The target was the bacterial phage gp6-like head-tail connector protein, with the sequence: MAVTQAYLNKLRRAVRRRPDIDTDAELIDIINECRLDLARVGIVKAEDETDSLILGAVRCYVRWKFGLNSDDAERNRLGYEQLKDDMRNSVLYNTEG

The starting binder was an antibody Fv, with the sequences: VH: EVQLQQSGPELVKPGASVKISCKTSGYTFTGRVMYWVKQSLGKSLEWIGGNYLIVSVTTYKQFFKGKATLTVDKSSSTAYMELRSLTSEDSAVYYCARGAGRDGYGMDFWGQGTSVTVSS VL: DIVMTQSQKFMSTSVGDRVSVTCKSSQNIYNYVAWYQQKPGQSPKALIYSASKRASGVPDHFTGSGSGTDFTLTISNVQSADLAEYFCQQVYTHLLTFGGGTKLEIK

This is the structural model for those sequences.
């Protein structure tokens, strides 16, 4: 599913960037990669732009992959993995009930 | 139990196409990624692509774009790979493999393999 | 693309030995590595996820280790049934890549 402009605005703020064609393209690619990663561990809501846990996970993923600094990146990777684990162990988010 | 049953061996001529099936059972087909892997001469493994069924996205290794087409039939829980314009370089064993899902990253169940032999 | 290199194509060992299969990635991939065993005439089978976590049903004489760019599969107390080819795989990106494989022979 296509990333909406509203969602992209939220992720721009997460990495402290203004609208920019090259930055927006990179963020869209990272968001789409995150959606694939969530889907491959069975998270059915991977594309739900209204879910707060999904948004929290995507924010962590983007901060990790956008790479503003190495300490922030690792902290965000671990936060992403924790949120992903929480969701895949929840009946509200997993494919196996 | 989880099973991935692939279609039988193919002996084909250069320039032909082949469509390999991978019929699944024992799990929710649409809940996992279905990957395809090439193994030349029983040696190296090469990832071809995958169907991400939760998000309805198909991914390919760049080399296989235009060579392979990965499709699914959700009603029969079957994945397909079509290989076109076959050459001797396409002779290999081809596997379907299910994504590991909640247990980790990678591939947890593999089909038995389908041998494709391209000969003049 | 992330290149996964298994520099040893063949390894010979004896029953009871300890052997280590190595794998190097072309970039940092943290612990996003899987290992597979392929016995002669069979499909690959999962051994290790996340560099060090054994897959279900895998004997504890298989141990995975490493992070970053250097990864190792250790087989302690090698058994005749461990005759197989071993492959590493990066799962860091959705564009998955395998190592070239290491064939373990038992003398």
């Amino acid at each position: 599913m296509a990333v909406t402009q509203a969602y992209l605005n939220k992720l721009r703020r997460a990495v402290r960037r203004r609208p920019d064609i090259d930055t927006d393209a990179e963020l869209i690619d990272i968001i789409n990669e995150c959606r694939l990663d969530l889907a491959r561990v069975g998270i059915v809501k991977a594309e739900d732009e209204t879910d707060s846990l999904i948004l929290g996970a995507v924010r962590c993923y983007v901060r990790w992959k956008f790479g503003l600094n190495s300490d922030d990146a690792e902290r965000n990777r671990l936060g992403y993995e924790q949120l992903k684990d929480d969701m895949r162990n929840s009946v509200l988010y997993n494919t196996e009930g | 139990e989880v099973q991935l049953q692939q279609s039988g061996p193919e002996l084909v001529k250069p320039g032909a196409s082949v469509k390999i099936s991978c019929k699944t059972s024992g799990y929710t087909f649409t809940g996992r990624v279905m990957y395809w892997v090439k193994q030349s001469l029983g040696k190296s493994l090469e990832w071809i692509g995958g169907n991400y069924l939760i998000v309805s996205v198909t991914t390919y290794k760049q080399f296989f774009k235009g060579k392979a087409t990965l499709t699914v039939d959700k009603s029969s829980s079957t994945a397909y790979m079509e290989l076109r314009s076959l050459t001797s370089e396409d002779s290999a064993v081809y596997y379907c493999a299910r994504g590991a899902g909640r247990d980790g990253y990678g591939m947890d169940f593999w089909g038995q393999g389908t041998s494709v032999t391209v000969s003049s | 693309d992330i290149v996964m290199t298994q520099s040893q194509k063949f390894m010979s060992t004896s029953v009871g030995d300890r052997v280590s299969v190595t794998c190097k990635s072309s970039q940092n991939i943290y612990n996003y590595v899987a290992w597979y065993q392929q016995k002669p005439g069979q499909s690959p089978k999962a051994l290790i996820y996340s560099a060090s976590k054994r897959a279900s049903g895998v004997p504890d004489h298989f141990t995975g280790s490493g992070s970053g760019t250097d990864f190792t599969l250790t087989i302690s107390n090698v058994q005749s049934a461990d005759l197989a080819e071993y492959f590493c795989q990066q799962v860091y990106t959705h564009l998955l890549t395998f190592g070239g494989g290491t064939k373990l022979e038992i003398k």

The site was largely helical, with an adjoining loop that included G42, I43 and V44. The heavy chain covered this loop and nearby L36, A39 and R40, while its CDR-H3 reached K84 and R88. Three light-chain tyrosines gathered around W64, among the charged residues K65, R77 and E81.

All structures and outcomes described here were computed, and none was measured experimentally. Numbering runs sequentially along each chain rather than following an antibody scheme, and residues without a chain label belong to the target.

## Heavy-chain R102K + light-chain Y32E

With heavy-chain R102K + light-chain Y32E, predicted binding was on par with the starting design. Heavy-chain R102 had hydrogen-bonded to the backbone of R88, which the lysine only grazed. Light-chain Y32 had rested against W64 and bonded to E81, whereas the glutamate put a like charge beside E81, and light-chain Y30 also lost W64. These contacts were apparently dispensable, or offset by new packing of heavy-chain R32 against E96. Neither swap was kept.

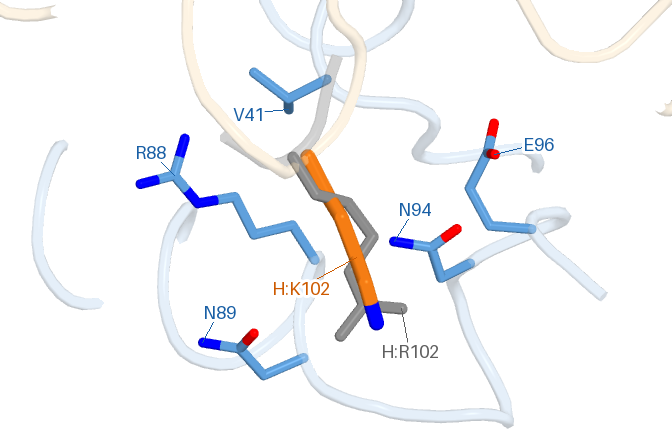
Heavy-chain R102K near R88, N89 and N94, with the old side chain gray, the new one orange and target residues blue. The close-ups each come from a single predicted structure, whose polar contacts are dashed; the text follows the consensus of the predictions, so the two can differ.

## Heavy-chain Y52K

The heavy-chain Y52K design was predicted to bind far less tightly than the start. The tyrosine, in CDR-H2, had lain against L36 and R40, but the lysine variant could not be placed reliably on the target. A positive charge was plausibly a poor substitute for a ring beside a leucine and an arginine.

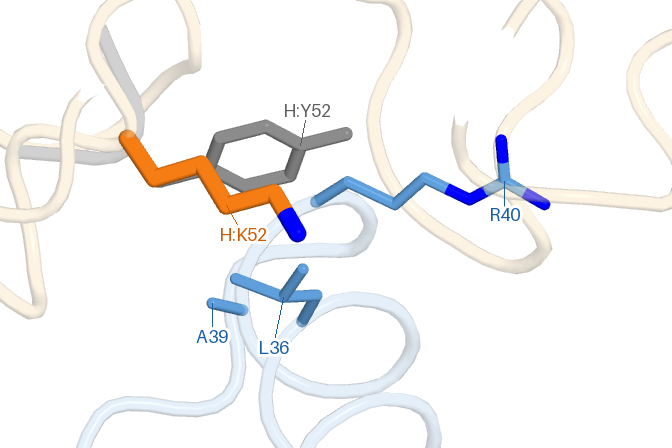
Heavy-chain Y52K, laid onto the earlier design's pose, beside L36, A39 and R40.

## Heavy-chain R102Q + light-chain Y30G

As a result of heavy-chain R102Q + light-chain Y30G, predicted affinity fell sharply. The glutamine still bonded to R88, now through its own backbone, and also reached N94. In CDR-L1, the glycine gave up the tyrosine's hydrogen bond to W64 and its packing against W64 and R77, and light-chain Y32 no longer packed against E81. The missing ring seemed the likelier cause, although the swaps were not separated.

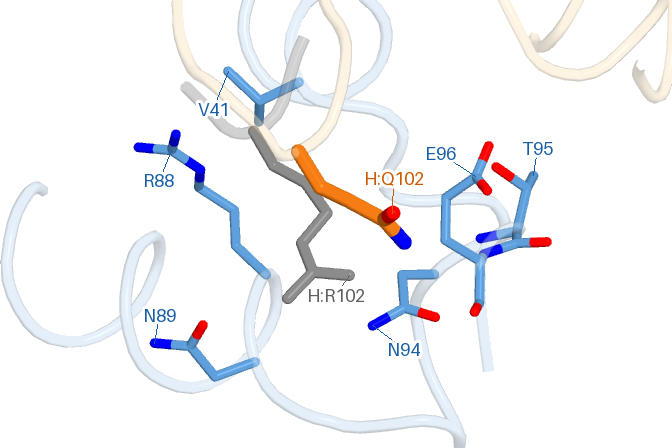
Heavy-chain R102Q with R88, N89 and N94.

## Heavy-chain T30N + light-chain Y30G

When heavy-chain T30N + light-chain Y30G was made, modelled binding was far poorer than at the start. Heavy-chain position 30 had no stable target contact before or after. The glycine again lost W64 and R77, and light-chain Y32 lost its packing against W64 and E81. Two large losses sharing one swap implicated the glycine, which may have both removed contact surface and loosened the loop.

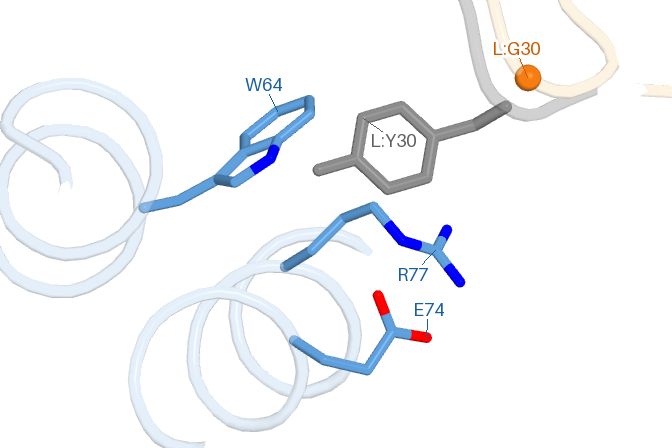
Light-chain Y30G with W64, E74 and R77.

## Heavy-chain V55H

Heavy-chain V55H gave a binder predicted to be looser than the start. The histidine retained the valine's contacts with A39 and E47 and added A46, but neighbouring heavy-chain I54 lost I43. The larger ring may have disturbed the seating of CDR-H2, outweighing the contacts gained here and elsewhere.

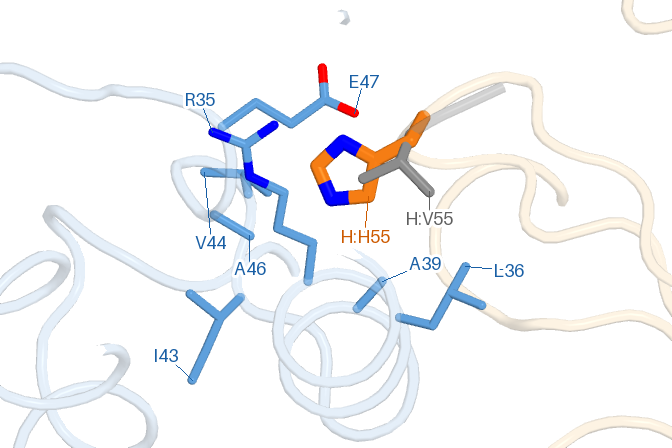
Heavy-chain V55H among A39, I43, A46 and E47.

## Heavy-chain R32K

The heavy-chain R32K design was expected to bind about as well as the start. The arginine, in CDR-H1, had only brushed E96, whereas the lysine packed against it and formed a salt bridge. The cost of stripping water from both charges may have cancelled the attraction, and the swap was not retained.

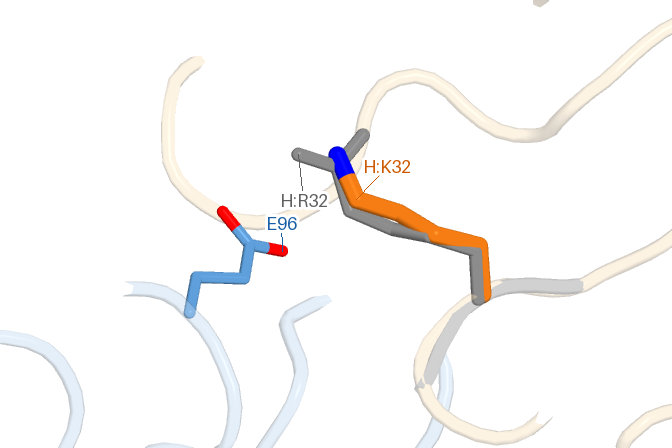
Heavy-chain R32K beside E96.

## Light-chain Y32V + V91T

After light-chain Y32V + V91T, computed affinity held. The valine made none of the tyrosine's contacts with W64 and E81, and light-chain Y30 again parted from W64. In CDR-L3, the threonine preserved the hydrogen bond to R40, as suited a bond made by the binder's backbone. The start remained the best design so far.

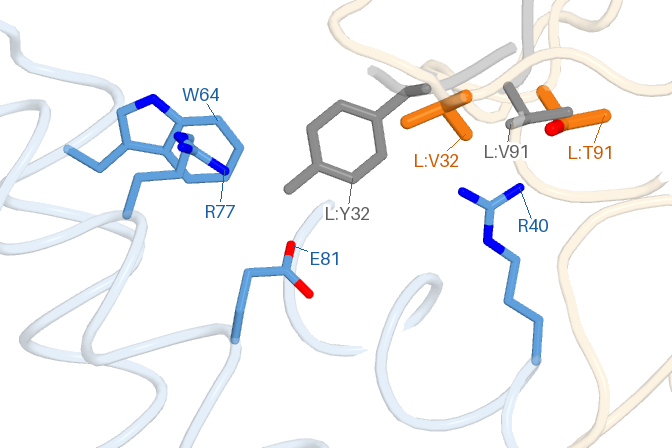
Light-chain Y32V + V91T with R40, W64, R77 and E81.

## Light-chain Y92D

With light-chain Y92D in place, predicted binding was comparable to the start. The tyrosine had leaned on W64 and hydrogen-bonded to K65, both of which the shorter aspartate scarcely reached. Either these contacts mattered little or a new bond from light-chain Y32 to R77 compensated. The swap was set aside.

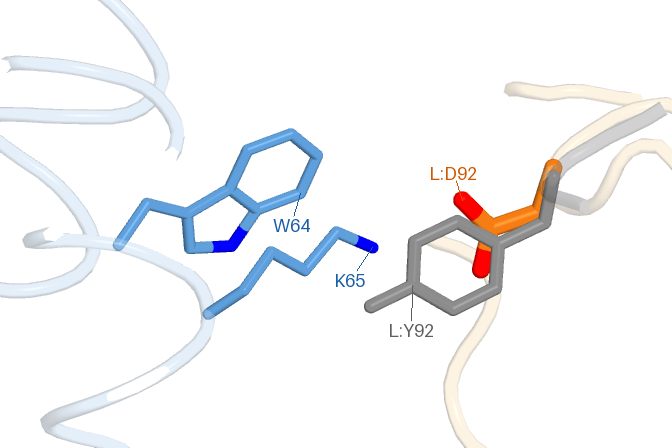
Light-chain Y92D next to W64 and K65.

## Heavy-chain G31M

Heavy-chain G31M gave a binder predicted to be tighter than the start. The glycine, in CDR-H1, had only skimmed G42 and T95, while the methionine settled against G42, V44 and E96. Heavy-chain R32 also gained packing against E96, and heavy-chain Y105 against K84, although heavy-chain I54 lost T95. A flexible, nonpolar side chain probably filled space over the target's loops that glycine had left open. This became the best design so far and was carried forward.

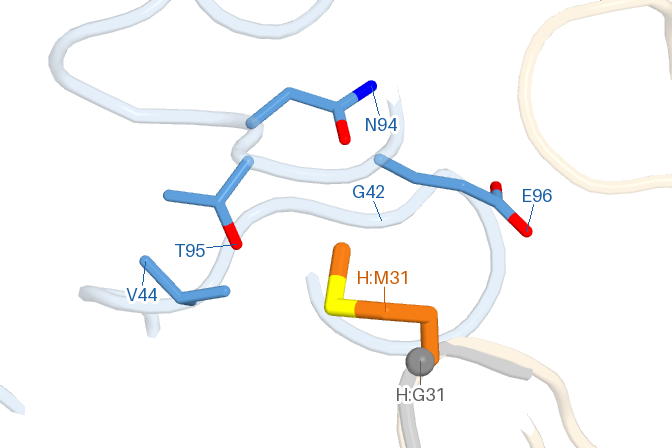
Heavy-chain G31M with G42, V44, T95 and E96.

## Heavy-chain V57H + light-chain V91D

The design adding heavy-chain V57H + light-chain V91D was expected to bind more tightly than the best design so far. The histidine, in CDR-H2, kept the valine's contact with L36 and extended to M1. The aspartate maintained the backbone bond to R40, and its charge may have complemented that arginine. Heavy-chain G101 also gained a backbone bond to R88. The gain could not be assigned to either swap alone, and both were carried forward.

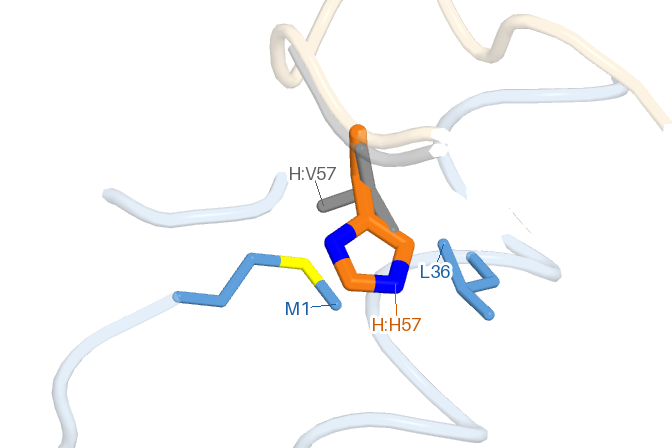
Heavy-chain V57H beside M1 and L36.

## Light-chain Y32R

Following light-chain Y32R, predicted affinity stayed level with the best design so far. The tyrosine's contacts with W64, R77 and E81 gave way to a salt bridge with E81, which brought the arginine near the like charges of R40 and K84. Light-chain Y30 lost W64, and heavy-chain Y105 lost a bond to E81. Gains and losses may have balanced, and the tyrosine was kept.

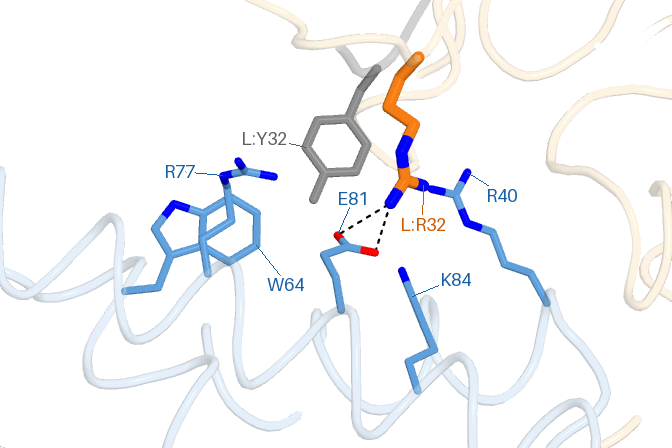
Light-chain Y32R among R40, W64, R77, E81 and K84.

## Light-chain D91E + H94F

When light-chain D91E + H94F was made, modelled binding was poorer than for the best design so far. The glutamate preserved the backbone bond to R40, and the phenylalanine lay against E33 and L36 as the histidine had. Light-chain Y30 lost its bond to W64, but that loss had been tolerated before, so the contacts did not explain the result.

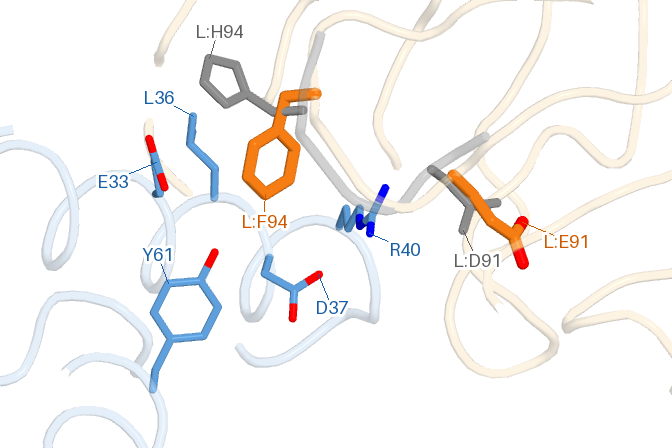
Light-chain D91E + H94F with E33, L36, D37 and R40.

## Heavy-chain I54Y

Heavy-chain I54Y gave a binder predicted to be far looser than the best design so far. The isoleucine had nestled among A39, G42, I43 and V44, of which the tyrosine retained only V44. Heavy-chain H57 also lost M1, and light-chain Y32 lost R77. This part of the target apparently accommodated a compact, branched side chain much better than a long, rigid ring.

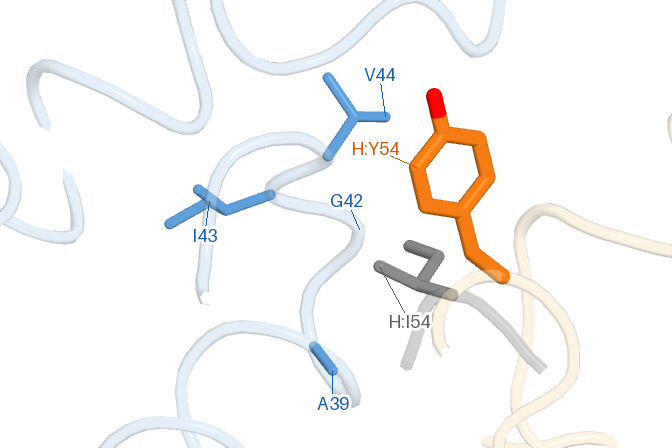
Heavy-chain I54Y with A39, G42, I43 and V44.

## Light-chain N31E + Y32T

The light-chain N31E + Y32T design was expected to bind about as well as the best design so far. The asparagine had only grazed R77, whereas the tyrosine had engaged W64, R77 and E81. Neither replacement held a stable contact, and heavy-chain Y105 and light-chain Y30 each lost a hydrogen bond. Light-chain position 32 again appeared to matter less than its contacts suggested. Neither swap was adopted.

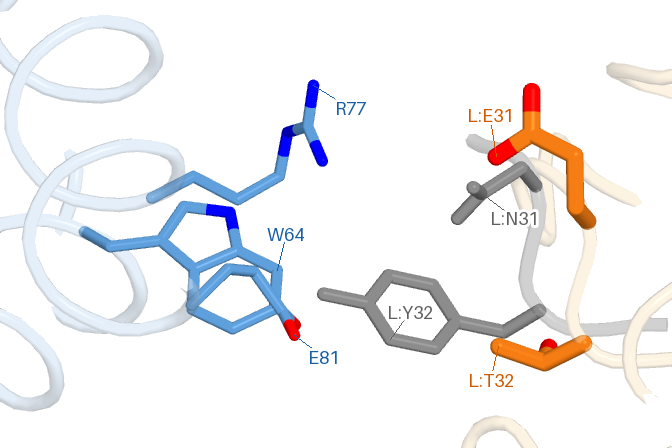
Light-chain N31E + Y32T near W64, R77 and E81.

## Heavy-chain H57S + light-chain H94W

As a result of heavy-chain H57S + light-chain H94W, computed affinity decreased. The small serine lost M1 and scarcely reached L36, while the tryptophan kept its predecessor's contacts with E33 and L36. Lost heavy-chain packing offered one explanation, but a bulkier, less polar ring beside E33 could also have contributed.

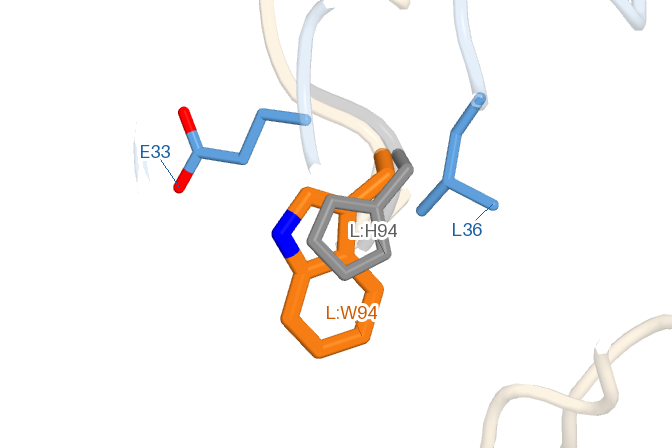
Light-chain H94W beside E33 and L36.

## Heavy-chain Y52F + H57D

With heavy-chain Y52F + H57D in place, predicted binding was poorer than for the best design so far. The phenylalanine preserved the tyrosine's packing against L36 and R40. The aspartate kept L36, but both it and heavy-chain V55 lost M1, while heavy-chain R102 gained a bond to the R88 backbone. The loss of M1 was a plausible cause, though a role for the missing tyrosine hydroxyl could not be excluded.

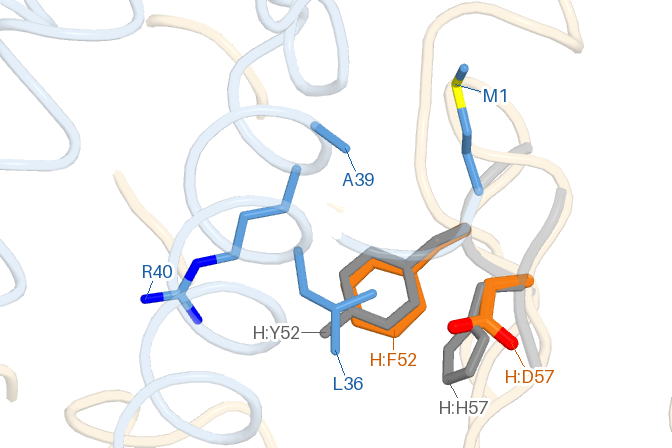
Heavy-chain Y52F + H57D with M1, L36, A39 and R40.

## The final design and the target's preferences

The best design overall carried heavy-chain G31M + V57H and light-chain V91D, and was predicted to bind far more tightly than the start, with a confidently modelled interface. Its sequences were: VH: EVQLQQSGPELVKPGASVKISCKTSGYTFTMRVMYWVKQSLGKSLEWIGGNYLIVSHTTYKQFFKGKATLTVDKSSSTAYMELRSLTSEDSAVYYCARGAGRDGYGMDFWGQGTSVTVSS VL: DIVMTQSQKFMSTSVGDRVSVTCKSSQNIYNYVAWYQQKPGQSPKALIYSASKRASGVPDHFTGSGSGTDFTLTISNVQSADLAEYFCQQDYTHLLTFGGGTKLEIK

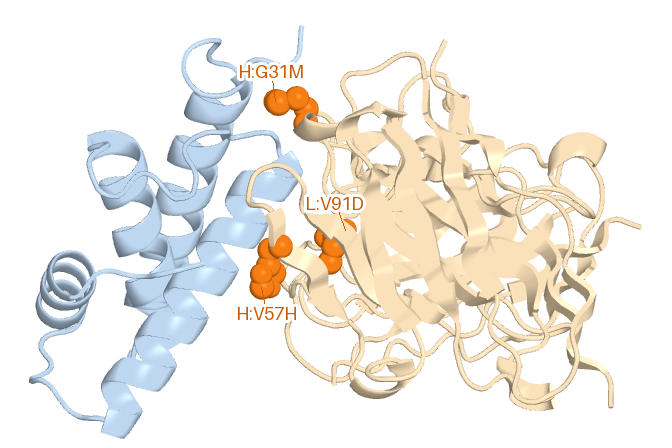
The whole final complex, with the target pale blue, the binder pale orange, and the side chains of heavy-chain G31M + V57H and light-chain V91D as orange spheres.

The predictions favored close, largely nonpolar packing against the target from L36 to V44. The heavy chain supplied it through a flexible methionine at position 31, an aromatic ring at 52, and compact, branched side chains at 54 and 55. They also favored heavy-chain H57, reaching M1, together with light-chain D91 at R40, although neither was tested alone. Light-chain Y30 appeared worth preserving, as did light-chain H94 on weaker evidence. Light-chain positions 32 and 92 and heavy-chain position 32 tolerated change, and new salt bridges to E81 or E96 brought no clear predicted gain. The swaps to avoid, according to the predictions, were lysine at heavy-chain 52, bulky rings at heavy-chain 54 or 55, and probably glycine at light-chain 30.